# A minibinder at a hydrophobic patch on a Bacillus lectin-domain protein

A tryptophan, with its broad indole ring, is the most distinctive residue of the site considered here. It lies on a strand of a ricin B lectin domain-containing protein from Bacillus, the target of a 71-residue minibinder. All structures and binding effects described here are computed rather than measured, and they may be mistaken.

Target sequence: MKKHLIRVIMVASVITSFPTTMLAADDSDPVTKNGERLQYNTPYYVRDKNLPHKGGVTFEPWVLDDYVLFAHSSTDNGIPIIFENKNKTDGFINSDDWIRIKSSKASKTGAQYWAPDEMLKSVYLSNDDRTDHKIYGSSTDNSIGIGVFYQSQMGRGKLVKEFWEYEGTHAEKSWLKQELRKRLEVPSLSNRQTPFEVIRTNE

Starting binder sequence: MENATTYIVSVIAVLDGEEYDVTVTVRVDDDDEDNYELDTKSDRPVRDPELLRVVAEKVYFDMVRPYLRAQ

In silico complex, binder last:
Amino acid sequence: MKKHLIRVIMVASVITSFPTTMLAADDSDPVTKNGERLQYNTPYYVRDKNLPHKGGVTFEPWVLDDYVLFAHSSTDNGIPIIFENKNKTDGFINSDDWIRIKSSKASKTGAQYWAPDEMLKSVYLSNDDRTDHKIYGSSTDNSIGIGVFYQSQMGRGKLVKEFWEYEGTHAEKSWLKQELRKRLEVPSLSNRQTPFEVIRTNE
Amino acid sequence: MENATTYIVSVIAVLDGEEYDVTVTVRVDDDDEDNYELDTKSDRPVRDPELLRVVAEKVYFDMVRPYLRAQ
């Protein structure tokens, strides 16, 4: 009898070409903690507002890749990241833009770009710079959300568009995890906002 | 699984902050790439054997399946 047979859940690749209506509650353009618009090709620290004791975003090797997590100290802002756009070299980030997220420090294998790990529902560094993200602000404070769209096949072959938002975890090591926020054309799971803070590196 | 191809992949995995040499054996159904079996052997004991299962799954998704699709 099979002991290690593992059925693979079919998950479609991240959407490459859909024009996407912005999610209803969080269509504001993203800003730093101090209210300044986010800019392309500018280094930023990222912190989880719900996990202030974990510090800022960094990465470390785990299993076979370098995975994104928060530092373990409130005084450690982590490693700056840079937002990029295939079609823009400067300017402000709009909530309806498709963006790439680059670590300012490369891993030992040279990987720098955030990519979702579909199997582990986590975030790792990839050499592939093609993962498009959304980043959006909040109507009530200066927090931001970050996430990706998946197009997956469910049931009898129906394609379903899903939005998965990044958030920290409460475990001892606070890996970035993906949480399903919305499944289009199916009742939504949650409309929670994950409150990240973005901080300019020379503040 | 009557007709299967076996792939043997050696990797260095970081588990609990330490490097392990892990050999992953992947048997893939010749007729269905989503029907596979995984086995592992590490160079020394791993405290949480579920982590070895994670290593094996990553080997399939990151190495074996892309190789199959490139044929």
């Amino acid at each position: 009898m099979k002991k290690h047979l593992i059925r693979v859940i079919m998950v479609a690749s991240v959407i490459t070409s859909f024009p996407t209506t912005m999610l209803a509650a969080d269509d504001s353009d993203p800003v730093t903690k101090n209210g300044e618009r986010l800019q392309y090709n500018t280094p930023y620290y990222v912190r989880d507002k719900n996990l202030p004791h974990k510090g800022g975003v960094t990465f470390e090797p785990w299993v076979l890749d370098d995975y994104v997590l928060f530092a373990h100290s409130s005084t450690d802002n982590g490693i700056p990241i840079i937002f990029e756009n295939k079609n823009k070299t400067d300017g402000f980030i709009n909530s309806d833009d498709w963006i790439r997220i680059k670590s300012s420090k490369a891993s030992k294998t040279g990987a720098q770009y955030w990519a979702p790990d579909e199997m582990l529902k986590s975030v790792y560094l990839s050499n592939d710079d093609r993962t498009d993200h959304k980043i959006y602000g909040s109507s009530t404070d200066n927090s931001i959300g970050i996430g990706v769209f998946y197009q997956s096949q469910m049931g009898r072959g129906k394609l379903v568009k899903e939005f998965w938002e990044y958030e920290g975890t409460h475990a001892e090591k606070s890996w970035l995890k993906q949480e399903l926020r919305k499944r289009l054309e199916v009742p939504s799971l949650s409309n929670r906002q994950t409150p990240f803070e973005v901080i300019r590196t020379n503040e | 699984m009557e007709n299967a191809t076996t792939y043997i992949v050696s990797v260095i995995a970081v588990l609990d902050g330490e490097e392990y040499d892990v050999t992953v054996t992947v048997r893939v159904d010749d007729d269905d790439e989503d029907n596979y079996e995984l086995d592992t052997k590490s160079d020394r004991p791993v405290r949480d054997p579920e982590l070895l299962r994670v290593v094996a799954e990553k080997v399939y998704f990151d190495m074996v399946r892309p190789y199959l699709r490139a044929q």

On the target, Trp62 follows Pro61 and leads into a loop bearing Val63 and Leu64. Another loop supplies Met119 and Leu120, while Asp65, Tyr67 and Asp117 add polar groups. The starting binder meets this surface mainly through its first strand and first helix. It serves as the current lead until a mutant improves on it.

## 1. L38M+F61Q

The L38M+F61Q mutant's predicted grip on the target is far looser than that of the starting design. Binder Leu38, in the third strand, has no lasting contact with the target, whereas Phe61, in the helix, rests against target Val8 and Met119. The mutant cannot be placed reliably on the target. Exchanging an aromatic ring for a polar amide plausibly costs hydrophobic contact, although Met38 could also disturb the binder's fold. Neither substitution is kept.

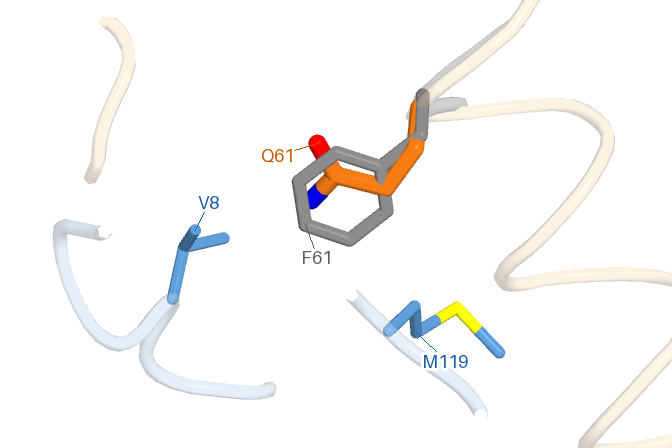
F61Q near target Val8 and Met119, overlaid on the earlier pose, with the old side chain gray, the new one orange and target residues blue. Each close-up shows one of several predicted models, with close polar atoms joined by dashes; the text goes by what most predictions agree on, which may be fewer bonds.

## 2. I12L+A13L

Following I12L+A13L, the complex is predicted to be much less stable. Binder Ile12 and Ala13 lie in the first strand and only graze target Val63 and Leu64, yet with leucine at both positions no dependable binding arrangement emerges. Position 12 loses the β-branching that favors a strand, and position 13 gains bulk. Either might distort the strand that carries neighboring contact residues. The starting design remains the current lead.

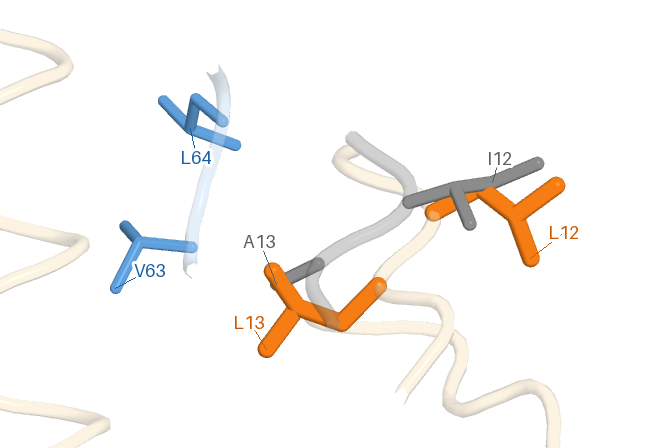
I12L+A13L overlaid on the earlier pose, beside target Val63 and Leu64.

## 3. D43E+R47P

Predicted binding with D43E+R47P improves. Both are loop positions in the binder, and neither engages the target steadily before or after. The binder nevertheless shifts: its Val14 gains contact with target Trp62 and its Val55 with target Leu64, while its Val54 leaves target Val63. Proline restricts the backbone and may reshape the loop, but direct contacts do not explain the gain, and neither substitution can be credited alone. Both pass into the current lead.

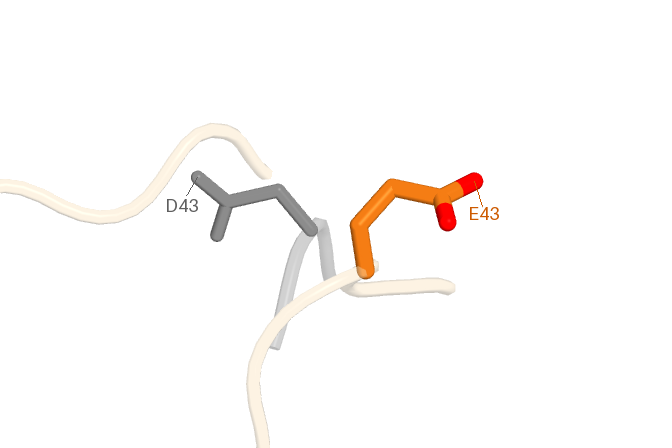
D43E, with the old binder overlaid on the new pose and no target residue near enough to draw.

## 4. E57L

As far as binding the target goes, E57L is predicted to be beneficial. In the current lead, Glu57 of the binder helix lies against target Met119 and forms a salt bridge with target Arg7. Leucine gives up the salt bridge but keeps the methionine contact, and the pose shifts. A nonpolar side chain probably suits the methionine better, and an ion pair exposed to water often contributes little. E57L is carried forward.

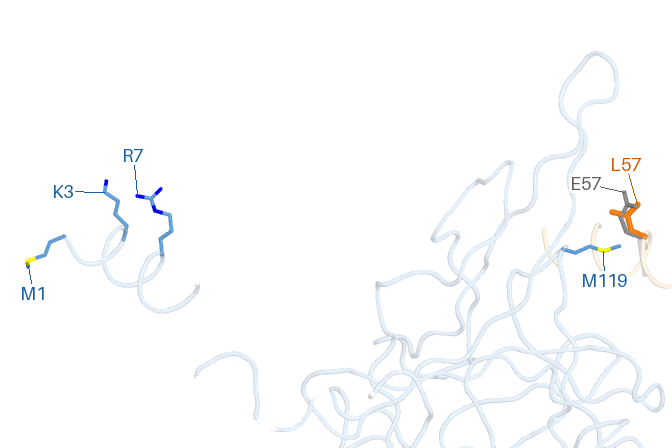
E57L with target Met1, Lys3, Arg7 and Met119.

## 5. V14L+K58L

The V14L+K58L mutant's modelled grip is much looser than the current lead's. Binder Val14, in the first strand, touches target Pro61 and Trp62 and shares a backbone hydrogen bond with Val63. Binder Lys58, in the helix, uses both parts of its side chain: the hydrocarbon stem lies along target Leu64 and Met119, while the ammonium group hydrogen-bonds to Tyr67 and pairs with Asp117.

The mutant has no well-defined position on the target. Leucine cannot reproduce the lysine's polar interactions, a likely cost, though the change at position 14 may contribute. The pair is discarded.

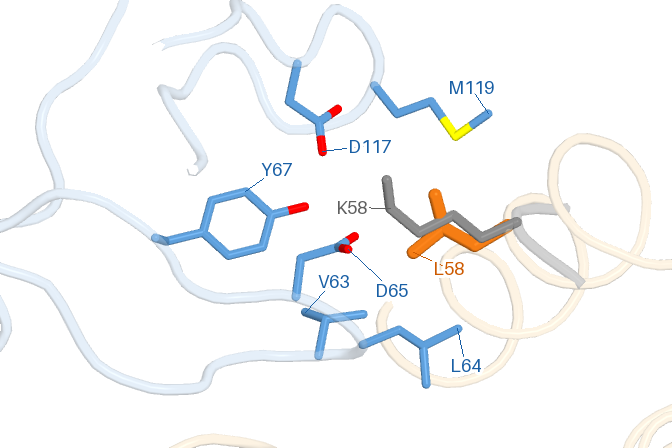
K58L overlaid on the earlier pose, among target Val63, Leu64, Asp65, Tyr67, Asp117 and Met119.

## 6. V14T

Following V14T, the computed complex is less stable. Threonine has nearly the shape of valine, with a hydroxyl in place of a methyl group. At this strand position it preserves the backbone hydrogen bond to target Val63 and the contact with Pro61, but no longer meets Trp62. In this version of the binder, the more polar side chain seems less able to hold the indole ring. The current lead keeps Val14.

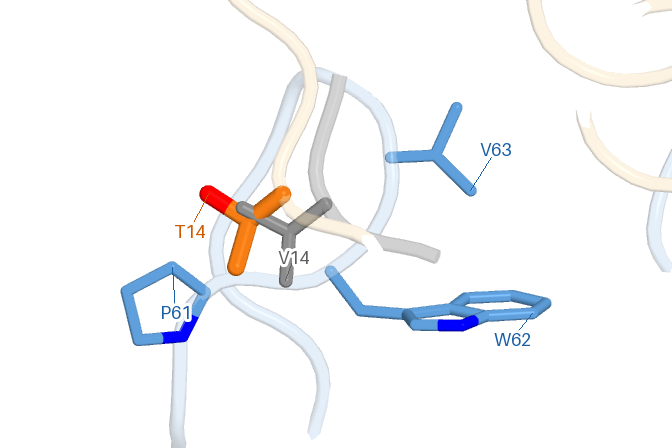
V14T beside target Pro61, Trp62 and Val63.

## 7. L57F+K58E

Binding with L57F+K58E is predicted to worsen sharply. In the current lead, both helix residues touch target Met119, and binder Lys58 also engages target Leu64, Tyr67 and Asp117. No credible docked arrangement remains after the change. Glutamate would bring a negative charge toward Asp117 and the nearby Asp65, so repulsion is a reasonable inference, although the larger ring at binder position 57 may also fit poorly. Neither substitution is retained.

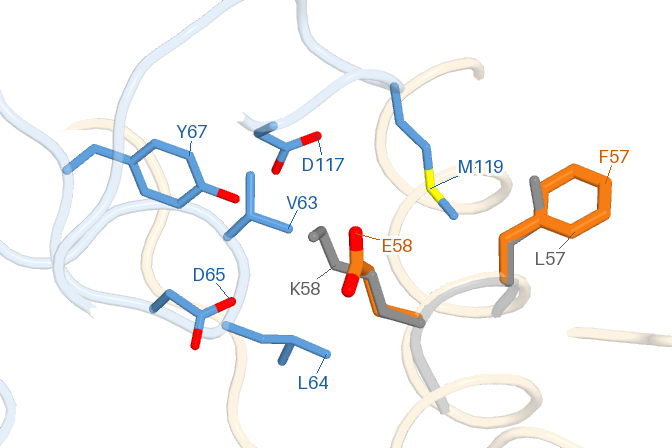
L57F+K58E overlaid on the earlier pose, with target residues including Asp65, Tyr67, Asp117 and Met119.

## 8. V55A

For binding the target, V55A is expected to be strongly detrimental. Alanine at this helix position still touches target Leu64, as valine does, but the surrounding contacts rearrange. Binder Ala13 gains target Val63, binder Val54 gains Trp62 and Val63, and binder Val14 loses Trp62. The smaller side chain may leave a space that the interface closes at the expense of its overall fit, so new contacts need not signal a better complex. Val55 stays.

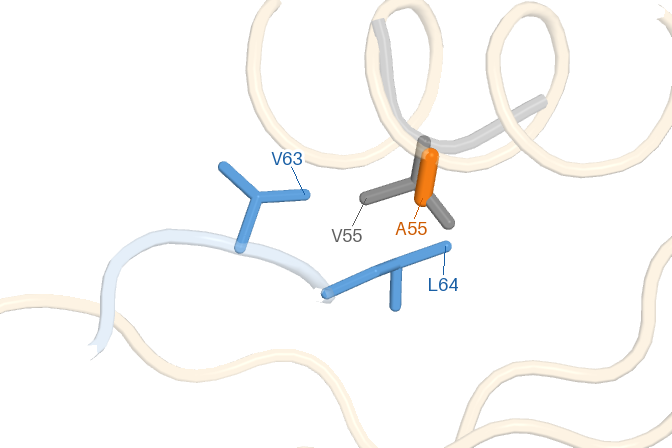
V55A near target Val63 and Leu64, with the old binder overlaid on the new pose.

## 9. L15Y+K58D

The L15Y+K58D mutant's grip is predicted to be far looser than before. Binder Leu15, in the first strand, ordinarily leans on target Val63, while binder Lys58 reaches past target Leu64 and Met119 to Tyr67 and Asp117. The mutant's placement is too uncertain to assign contacts. Aspartate is short and shares the charge of Asp117, and tyrosine may be too bulky beside Val63; their effects cannot be separated. The current lead is unchanged.

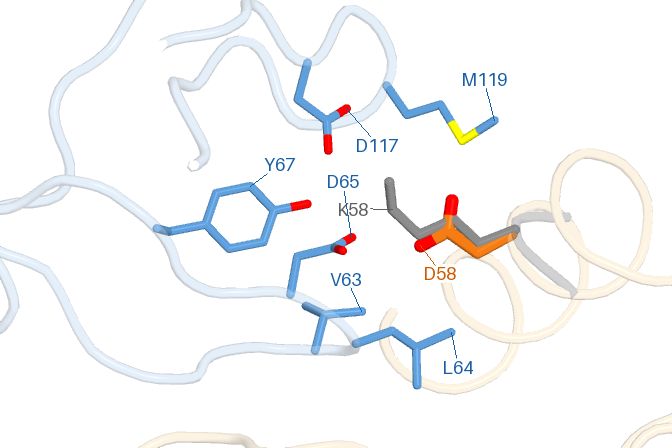
K58D overlaid on the earlier pose, with target residues including Leu64, Asp65, Tyr67 and Asp117.

## 10. V14W+V54Y

Following V14W+V54Y, the modelled complex is much less stable. Both binder positions keep their partners. In the strand, Trp14 contacts target Pro61 and Trp62 and retains the backbone hydrogen bond with Val63; in the helix, Tyr54 contacts target Met119 and Leu120. The pose shifts, however, and binder Asp62 comes close to the like-charged target Asp65. The large rings may force a poorer seating, with electrostatic repulsion as one consequence. Both valines are kept.

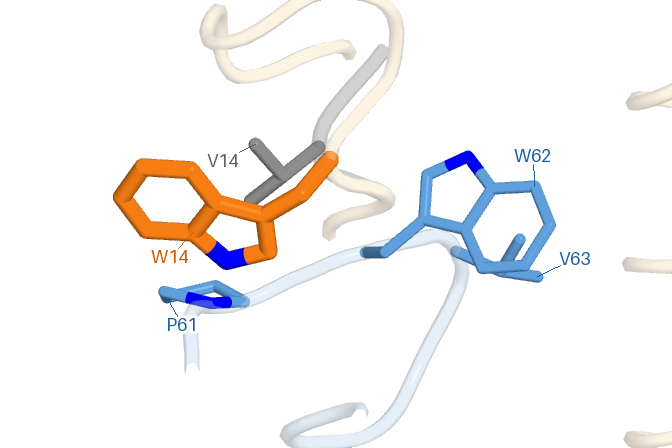
V14W with target Pro61, Trp62 and Val63, the old binder overlaid on the new pose.

## 11. L15Q+K58G

Computed binding with L15Q+K58G worsens greatly, and the mutant finds no convincing seat on the target. Glutamine puts a polar amide where binder Leu15 meets target Val63. Glycine removes the entire side chain that engages target Leu64, Met119, Tyr67 and Asp117, and it also tends to destabilize helices. Loss of the lysine's interactions would fit every replacement seen at position 58, but each comes with a second substitution. This pair is also dropped.

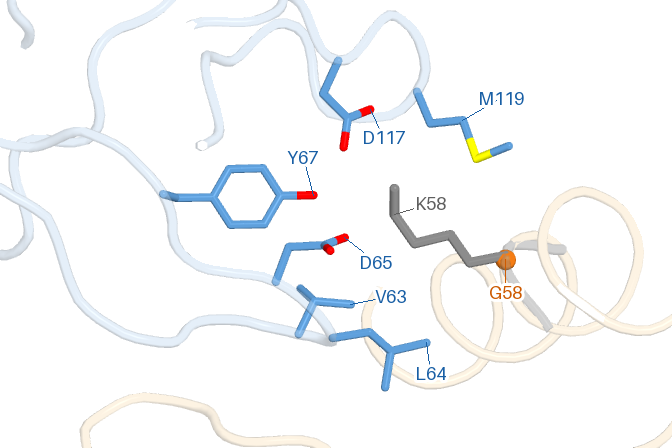
K58G overlaid on the earlier pose, with target residues including Leu64, Tyr67, Asp117 and Met119.

## 12. V55W

As far as predicted binding goes, V55W is severely detrimental. Valine in the binder helix sits against target Leu64, whereas the tryptophan mutant yields no trustworthy bound structure. Together with V55A, this suggests a space of limited tolerance, which alanine underfills and tryptophan overfills. The current lead retains Val55.

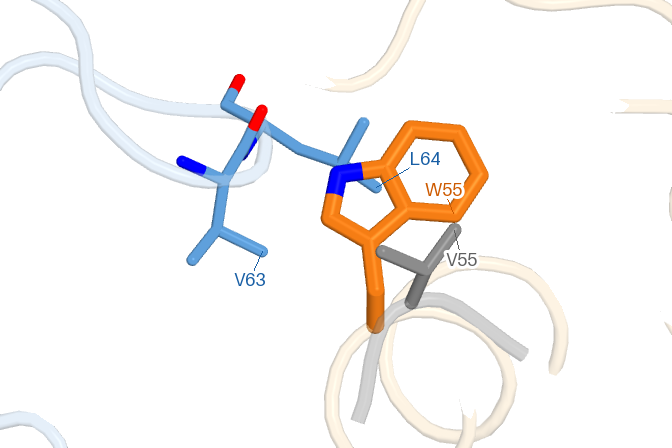
V55W overlaid on the earlier pose, beside target Val63 and Leu64.

## 13. D16G

The D16G mutant's predicted grip on the target is tighter than before. Position 16 lies in the loop after the binder's first strand, and neither aspartate nor glycine makes a persistent target contact there. Elsewhere, Leu51 of the binder helix comes to rest on target Trp62. Glycine allows backbone angles that other residues disfavor, so it may ease the turn and let the binder settle against the indole, though this indirect link is conjecture. D16G joins the current lead.

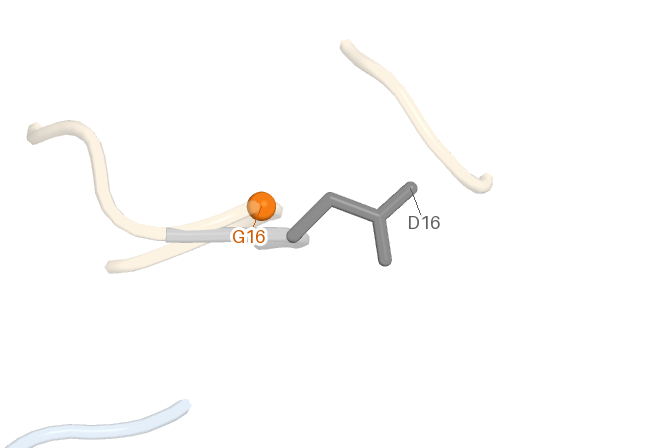
D16G, with no target residue close enough to be shown.

## 14. V14T

Following V14T, now in the binder carrying Gly16, the complex is predicted to be about equally stable. Threonine keeps the valine's contacts with target Pro61 and Trp62, along with the backbone hydrogen bond to Val63. In mutant 6 the same substitution loses Trp62 and fares worse, which suggests that its cost depends on whether the rest of the binder holds it against the ring. With no clear gain, Val14 stays.

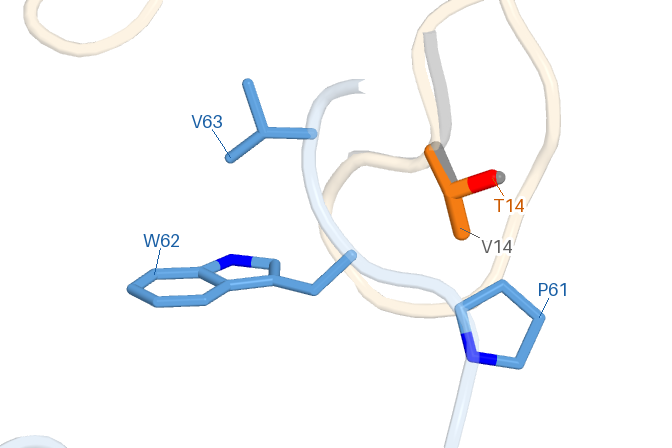
V14T with target Pro61, Trp62 and Val63.

## 15. D21P

Predicted binding with D21P holds. Position 21, in the binder's second strand, has no regular contact with the target as either residue. Binder Leu51 loses its contact with target Trp62 at no evident cost, which cautions against attributing the benefit of D16G to that contact alone. D21P is not adopted.

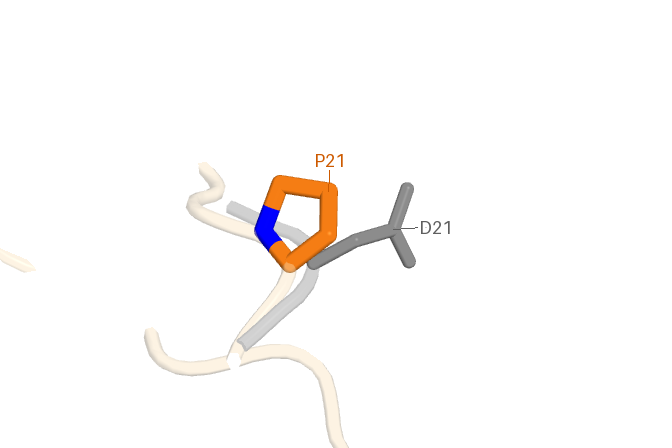
D21P, with no target residue within drawing distance.

## The resulting design and what the target asks of a binder

The best design overall is mutant 13, which carries D16G+D43E+R47P+E57L. It is predicted to bind far better than the starting design, and its interface is modelled with confidence.

Final binder sequence: MENATTYIVSVIAVLGGEEYDVTVTVRVDDDDEDNYELDTKSERPVPDPELLRVVALKVYFDMVRPYLRAQ

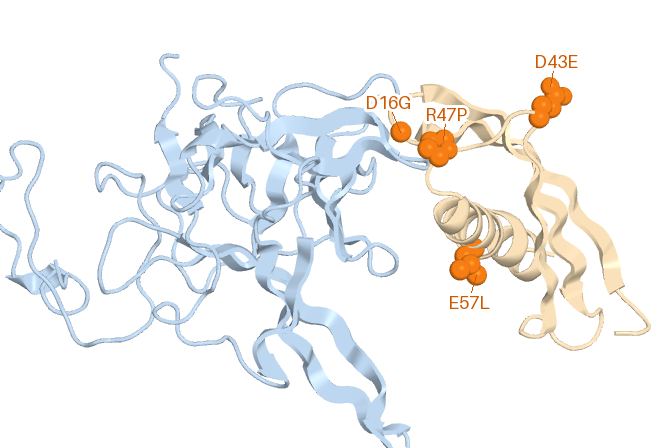
The whole final complex, with the target pale blue, the binder pale orange and the side chains that differ from the start as orange spheres.

The predictions favor a strand and a helix that present medium-sized aliphatic side chains. On the binder strand, Val11 meets target Leu64, Leu15 meets Val63, and Val14 covers Pro61 and Trp62 while its backbone bonds to Val63. Threonine can stand in at position 14, but only in one of the two settings tested. On the binder helix, Leu51 meets target Trp62, Val54 meets Met119 and Leu120, and Val55 meets Leu64. Leucine is preferred to glutamate at position 57, beside target Met119.

Within this nonpolar face, binder position 58 appears to need a long, positively charged side chain, with lysine reaching target Tyr67 and Asp117. The predictions disfavor a much smaller or larger residue at position 55, large aromatics at 14 and 54 together, paired leucines at 12 and 13, L38M+F61Q, and every tested combination that removes Lys58. Away from the interface, they favor Gly16 and the pairing of Glu43 with Pro47, loop residues that may help the binder seat its contact face on the target.